The target is a universal stress protein from Dialister.

Target sequence: MTKDGGIKKVIIPVDGSGASENAFHAGIELAGKYGAEILLLNVVDATEMIDPINKMMISDEYRKAIKEKGEELLASLAAEIPKTMSHKEMVLIGVPGPMIAALANEEEGTAVVMGNSGKGALSSFITGSVSLYVVHHAKGPVVIIK

Starting binder: SRAAEAVLERFLREHGVPTDPDSIREFFASNPDALEDLLLLVFAAFMERGRKEGDEEEAMESSERFLRAMLKLLREAQ

Co-folded model of the target and the binder:
Amino acid sequence: MTKDGGIKKVIIPVDGSGASENAFHAGIELAGKYGAEILLLNVVDATEMIDPINKMMISDEYRKAIKEKGEELLASLAAEIPKTMSHKEMVLIGVPGPMIAALANEEEGTAVVMGNSGKGALSSFITGSVSLYVVHHAKGPVVIIK
Amino acid sequence: SRAAEAVLERFLREHGVPTDPDSIREFFASNPDALEDLLLLVFAAFMERGRKEGDEEEAMESSERFLRAMLKLLREAQ
């Protein structure tokens, strides 16, 4: 199906870094060529915020602030998407590699276009590790943009 | 998977959620933030196990499998 059906959906993970902005532009171009819908995705890495003893380290107030910042990032990028192209935006908090791969594998004909690296040094999943995980675990095409 | 099931069972118990599929689907449909929290707790449980055995990638893979299973469960309510 994926080879024969073409690309029907393009997931574009972004985090505000230059690499993710380059991936955004490449992903738009790819989606345009296939008439694919776009999922513009921000996954905020929260793996270092967990305390198993306290069970939840993310307050409702802090979660709202994180989600609002992600939504602002996605809204600014979505404004650049041609009006004729179908798109959705999603902010998630969690474990970036696994979440991106799981979403990519939910339906056939899904491609991922993502940057080689992310922002910041505060997460072990930003530089290379997220893109490596997705390349190894997504069933469809993965395009890595520097 | 047994570790992830134990975490889920404890999570549901602590939130007063019965363990039948319909109750689980209704809870997470009404509380999407809780699914994010649950996944993070599952990842943390696998990371603790992985540290003793030295495999962070296995923890990520197990977390991905758990998430896919949960998405399937929630999708079946439609």

All structures and binding outcomes here are computed predictions, not measurements.

## Step 1: L40K+F43S

The starting binder serves as the first reference. In its third helix, L40 rests against target I50 and F43 against target V95. L40K+F43S comes out far behind in the prediction and is dropped. The variant finds no reliable placement, probably because a charged lysine and a small serine cover these nonpolar residues poorly.

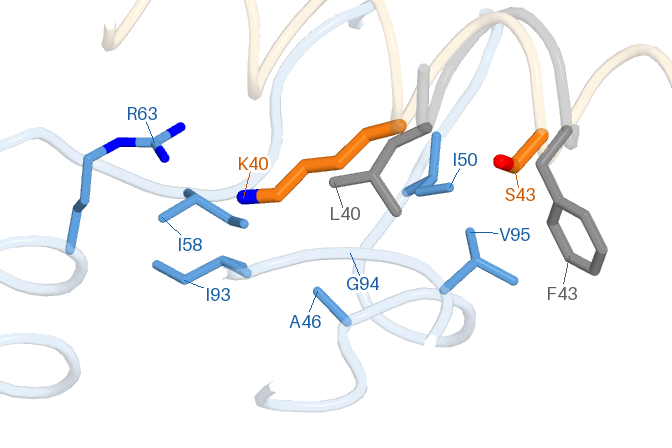
L40K+F43S laid onto the reference pose near target I50 and V95, with old side chains gray, new ones orange and target residues blue. Here and below, any dashes link polar atoms that lie close in one sampled model; the description keeps to bonds found in a majority of the models.

## Step 2: E36Q+E56Q

Binder E36 forms salt bridges with target R63 and K67 and touches I93, while binder E56 meets target F125. Turning both into glutamine is expected to hurt badly, so the reference stays. Q36 still touches target I93 and hydrogen-bonds to its backbone, but the bridges vanish and Q56 has no lasting partner. The lost charge pairing is a plausible cause.

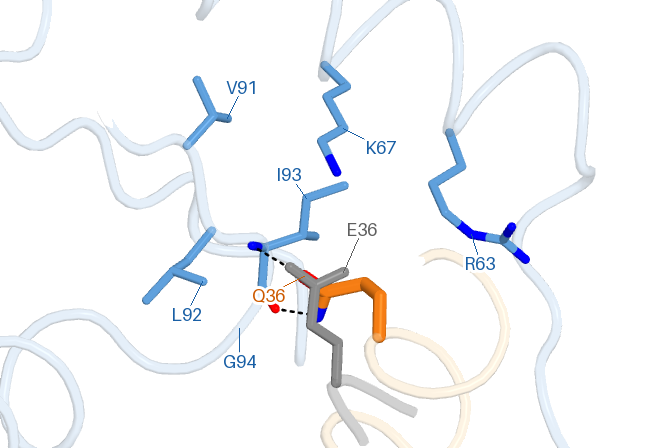
E36Q beside target R63, K67 and I93.

## Step 3: R68E+L71N

In the binder's fourth helix, R68 lies on target A102, near the similarly charged K139, and L71 leans on target E106. R68E+L71N is a much poorer predicted binder and is set aside. Its position on the target is uncertain. Any relief from charge repulsion may be outweighed by the loss of packing from two longer or greasier side chains.

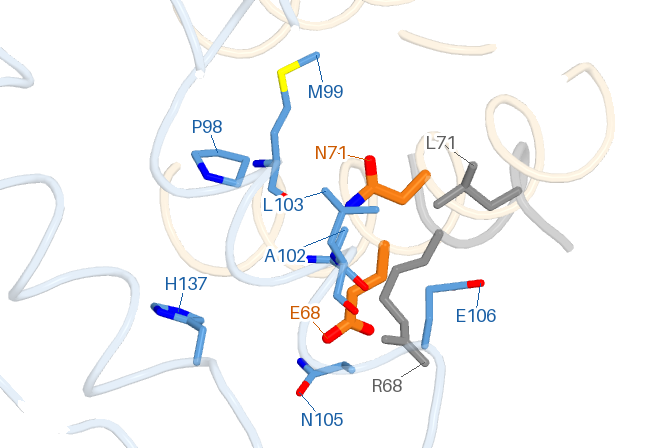
R68E+L71N laid onto the reference pose near target A102 and E106.

## Step 4: A59G+L67I

Binder A59 has no regular partner, and L67 sits against target M99 and A102. A59G+L67I comes out ahead in the prediction and becomes the reference. I67 keeps both contacts and adds target P98, while G59 stays unengaged. Elsewhere, binder L41 reaches target N54, binder E64 reaches target A101, and binder R10 and E14 leave target K55. Isoleucine's branched shape may fit this nonpolar patch better, though the glycine could also contribute.

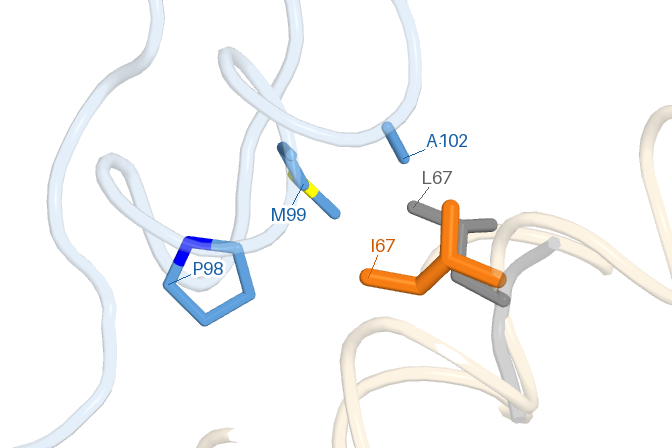
L67I among target P98, M99 and A102.

## Step 5: E36I+E61K

Binder E36 pairs with target R63 and K67 and now hydrogen-bonds to the I93 backbone as well. Binder E61 touches target H137. In the prediction, E36I+E61K falls far behind, and it is not kept. No dependable complex emerges. Isoleucine cannot make glutamate's polar interactions, which may explain the loss, but the charge reversal at 61 could share the blame.

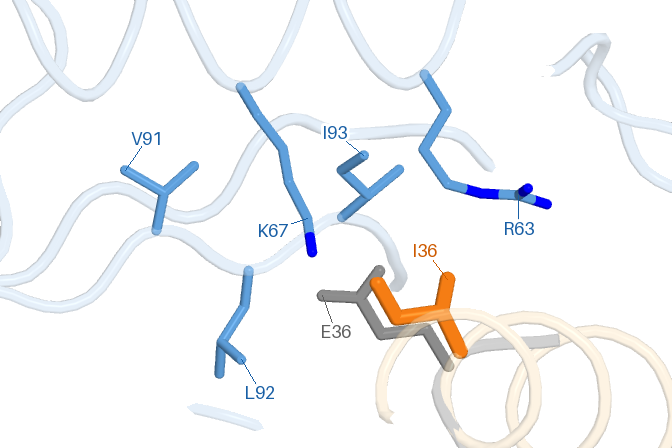
E36I near target R63, K67 and I93.

## Step 6: E36V+F43Y

This step replaces the same bridging glutamate along with binder F43, which contacts target T47 and V95. The result is a poorer predicted binder, and the reference holds. V36 retains only packing against target I93, Y43 adds target I50, and binder D33 picks up a salt bridge to target K67. These gains apparently fail to make up for the missing acid at 36.

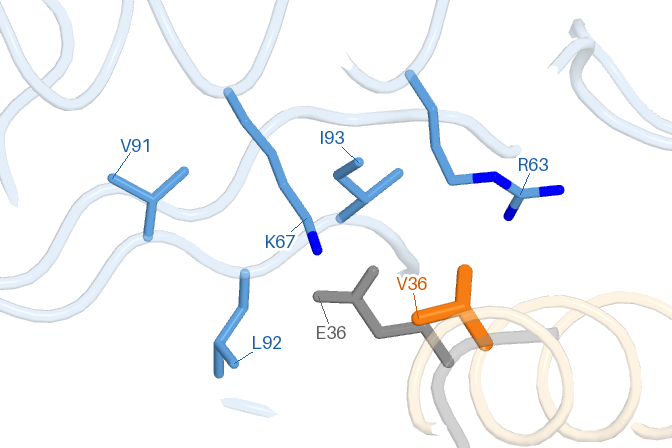
E36V with target R63, K67 and I93.

## Step 7: L41F+E57M+M60L

Binder L41 touches target N54, and binder E57 has no stable contact. Binder M60 lies against target P98 and Y133, with a backbone hydrogen bond to the latter. Together the replacements are expected to hurt greatly and are discarded. F41 shifts to target M57, the binder's new methionine meets target Y133, and L60 keeps its packing without the hydrogen bond. Binder L40 and E64 also lose contacts, suggesting that the new side chains disturb how both helices sit.

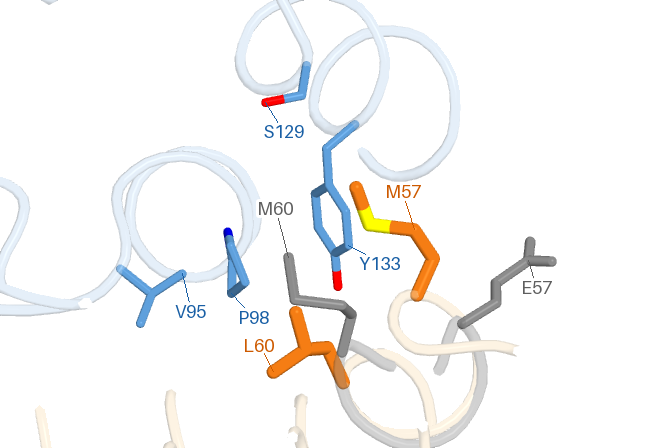
M60L and E57M near target P98 and Y133.

## Step 8: A34L+L41F+F43Y

Binder A34 makes no lasting contact, L41 meets target N54, and F43 covers target T47 and V95. Enlarging all three gives a far poorer predicted binder, leaving the reference unchanged. The variant cannot be placed with confidence. Crowding along the third helix is one possibility, and L41F is shared with the previous step.

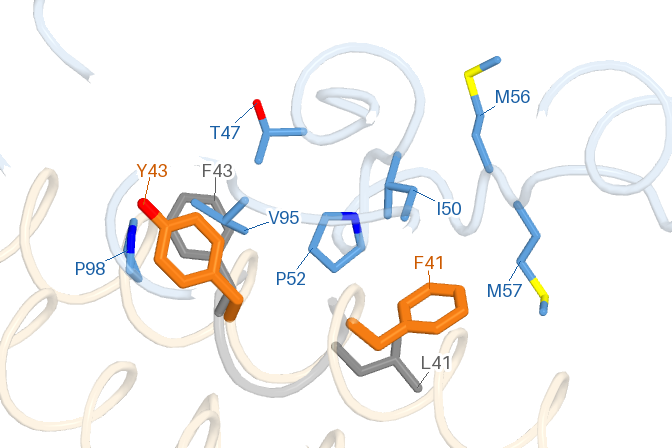
L41F and F43Y near target T47, M57 and V95.

## Step 9: D33F+L40Y

Binder D33 lies against target R63, and L40 nestles among target A46, I50 and G94. D33F+L40Y comes out far behind in the prediction and is rejected. No clear binding arrangement is found. Tyrosine may be too large and polar for the leucine's niche, although its effect cannot be separated from that of D33F.

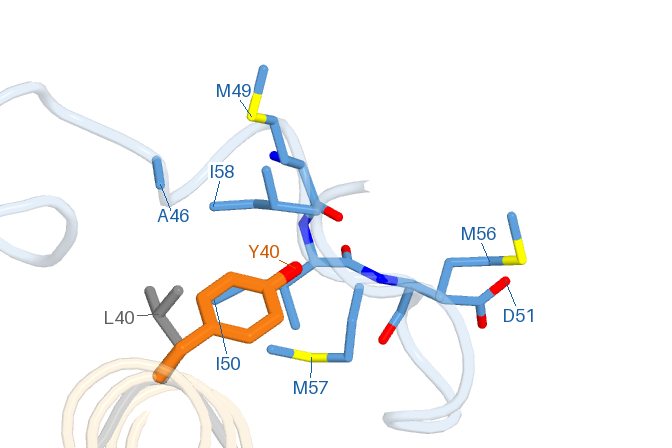
L40Y laid onto the reference pose near target A46, I50 and M56.

## Step 10: L38A+A44S

Binder L38 has no steady partner on the target, while A44 touches target I50. L38A+A44S is expected to hurt severely and is not retained. S44 hydrogen-bonds to the backbone of target T47 and I50, but binder L39, L41 and F43 lose their respective contacts with target M99, N54 and T47. The new bonds may not repay the disturbed packing, or trimming L38 may loosen the binder's own fold.

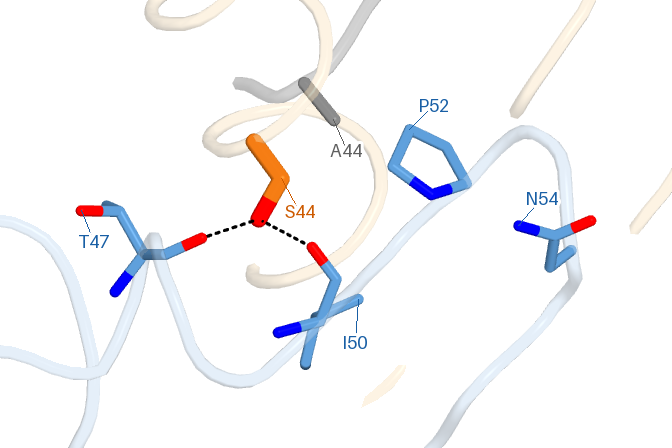
A44S beside target T47, I50 and P52.

## Step 11: D33Y+R68I

Binder D33 touches target R63. Binder R68 lies along target A102 and N105 and hydrogen-bonds to the N105 backbone. With D33Y+R68I the design lands far behind in the prediction, so neither is kept. Y33 contacts target D60 and R63, and I68 contacts target A102 and E106 with no hydrogen bond. Binder E36 also loses its hold on target I93, so the cost may arise in either helix.

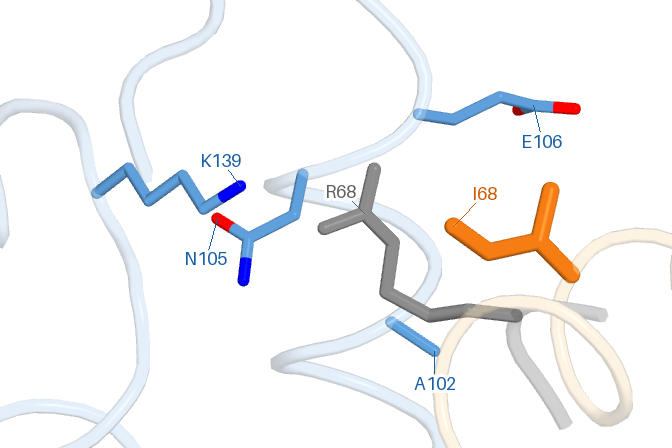
R68I near target A102, N105 and E106.

## Step 12: A44L+I67Q

Binder A44 faces target I50, and I67 covers target P98, M99 and A102. A44L+I67Q makes a much poorer predicted binder and is abandoned. There is no trustworthy model of its contacts. Leucine may overfill the space at 44, while glutamine would bring a polar amide to a nonpolar patch.

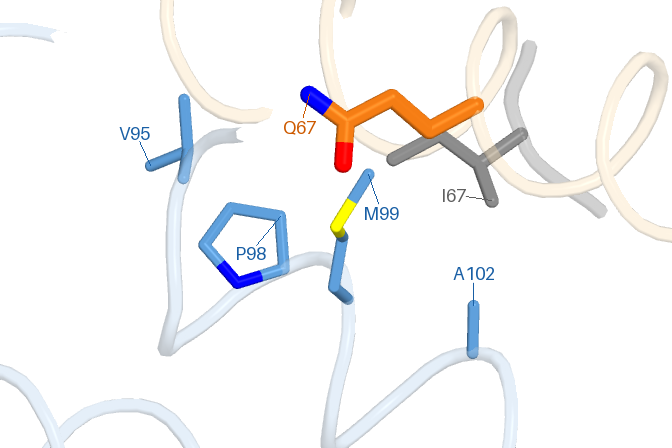
I67Q facing target P98, M99 and A102.

## Step 13: R68K+R75V

Binder R68 engages target A102 and N105, and R75 forms a salt bridge with target E106. R68K+R75V is expected to hurt a great deal, and both arginines stay. The variant settles into no convincing position. Valine cannot form the bridge, and lysine may not reproduce arginine's contacts despite its matching charge.

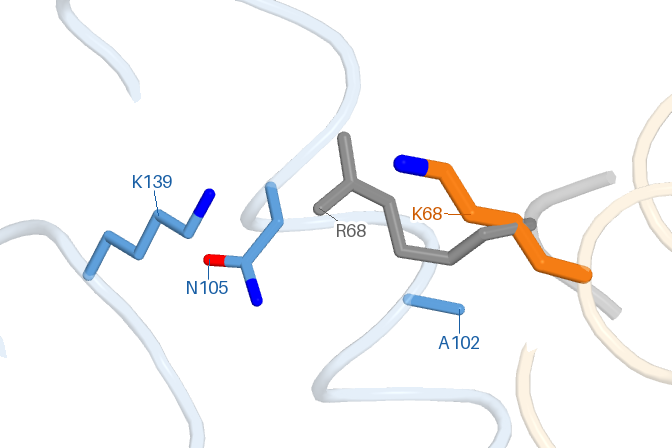
R68K near target A102, N105 and K139.

## Step 14: L41N+A45Q

Binder L41 rests on target N54, which binder A45 only grazes. L41N+A45Q comes out behind in the prediction and is dropped. N41 meets target K55 and hydrogen-bonds to the M56 backbone, while Q45 just brushes target P52. Binder E14 regains its bridge to target K55, but binder L39, L40 and F43 each give up some packing, which seems to matter more than the polar gains.

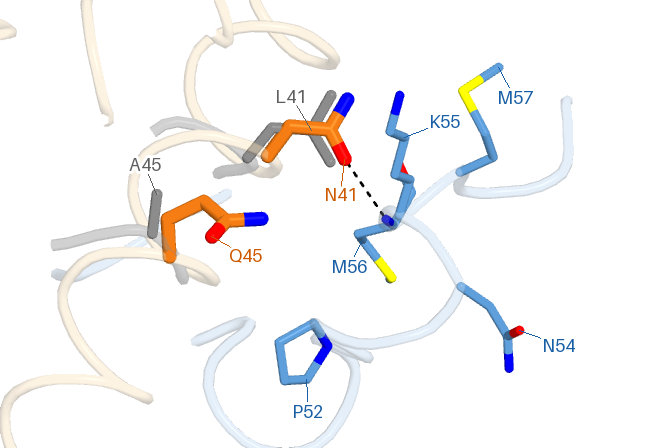
L41N+A45Q near target P52, N54, K55 and M56.

## Step 15: E26R+F43Y+M60L

E26, in the binder's second helix, has no regular target contact. Binder F43 touches target T47 and V95, and binder M60 touches target P98 and Y133. The combination is a better predicted binder and becomes the reference. Y43 and L60 keep the same partners, including the backbone hydrogen bond to target Y133, and R26 remains unengaged. The contacts do not explain the gain. F43Y and M60L both appeared in losing variants, so their accompanying replacements probably matter.

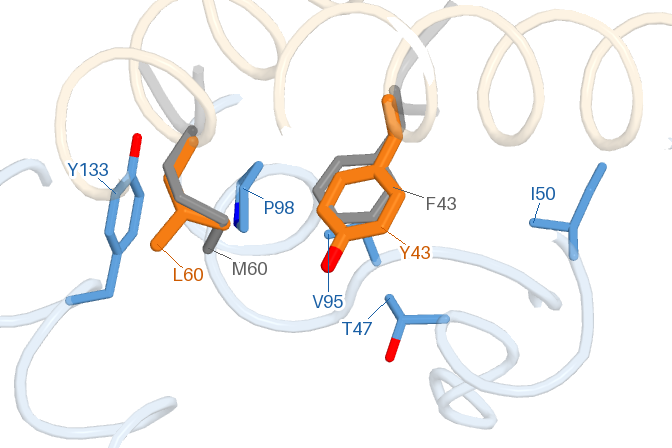
M60L and F43Y with target T47, V95, P98 and Y133.

## Step 16: E61D+L71M

Binder E61 touches and hydrogen-bonds to target H137, and L71 leans on target E106. The prediction puts E61D+L71M far behind, and the reference stands. D61 hydrogen-bonds to target Y133 and H137, and M71 moves to target A102 and L103. Binder E64 loses both its packing and its hydrogen bond with target Y133, an indirect change that may account for the setback.

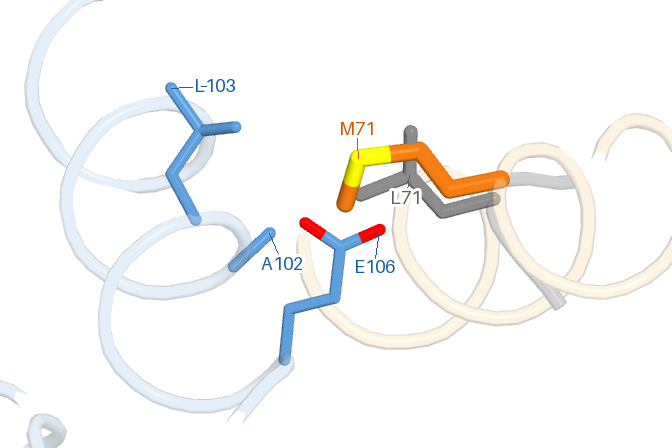
L71M near target A102, L103 and E106.

## Step 17: L60P+R68Q

Binder L60 contacts target P98 and Y133, and R68 sits on target A102, close to K139. L60P+R68Q is expected to hurt sharply and is left out. No reliable complex is obtained. Proline probably distorts the fourth helix where its backbone bonds to target Y133, and losing the arginine may add to the damage.

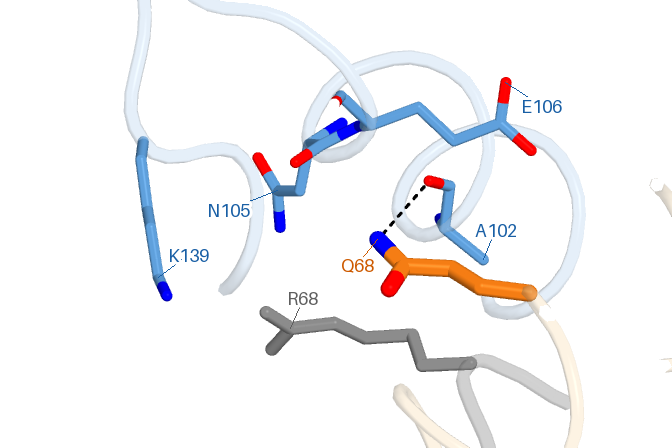
R68Q beside target A102 and K139.

## Step 18: L39I+E76A

Binder L39 touches target M99, while E76 has no consistent partner. L39I+E76A is expected to help, and both replacements are kept. I39 still meets target M99, and A76 stays unengaged. The contacts leave the gain unexplained, though a subtly closer fit at 39 or alanine's preference for helices could contribute.

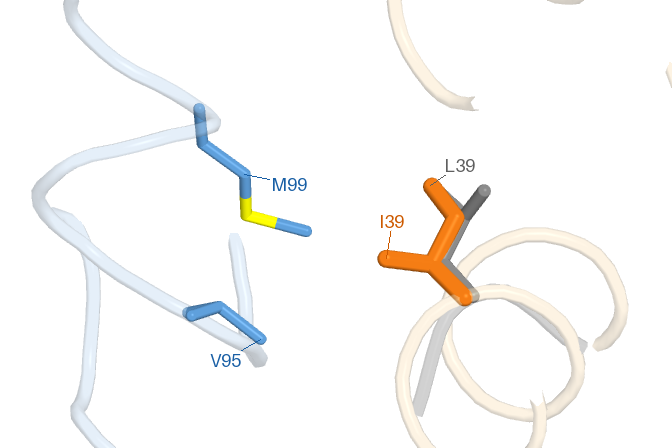
L39I beside target V95 and M99.

## The resulting design

The best design carries E26R+L39I+F43Y+A59G+M60L+L67I+E76A and is a far better predicted binder than the starting one.

Final binder: SRAAEAVLERFLREHGVPTDPDSIRRFFASNPDALEDLILLVYAAFMERGRKEGDEEEGLESSERFIRAMLKLLRAAQ

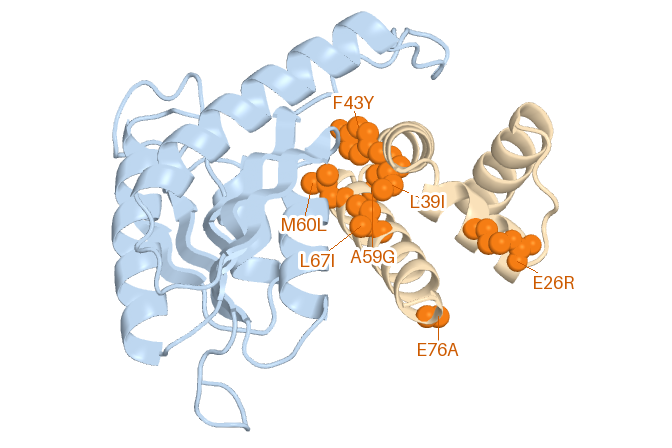
The final complex, with the target pale blue, the binder pale orange and side chains that differ from the start as orange spheres.

## What this target wants

The predictions favor nonpolar packing from the binder's third and fourth helices. On the third, I39 meets target M99, L40 and a small A44 cover target I50, and an aromatic residue at 43 lies on target T47 and V95. On the fourth, L60 contacts target P98 and Y133, I67 fits target P98, M99 and A102, and L71 reaches target A102 and E106.

Around this core, the predictions favor acids at binder 36 and 37 facing target R63, with E36 also bridging to target K67. They also favor keeping binder E61 by target H137, E64 by target Y133, R68 on target A102 and R75 paired with target E106.

Variants fare worse in the predictions when they remove binder E36 or R68, put polar or bulkier side chains at 40, 41 or 44, or introduce an aromatic at 33, glutamine at 67 or proline at 60. New hydrogen bonds do not appear to offset lost packing or salt bridges. Because every step combines replacements, these preferences for single positions remain inferences.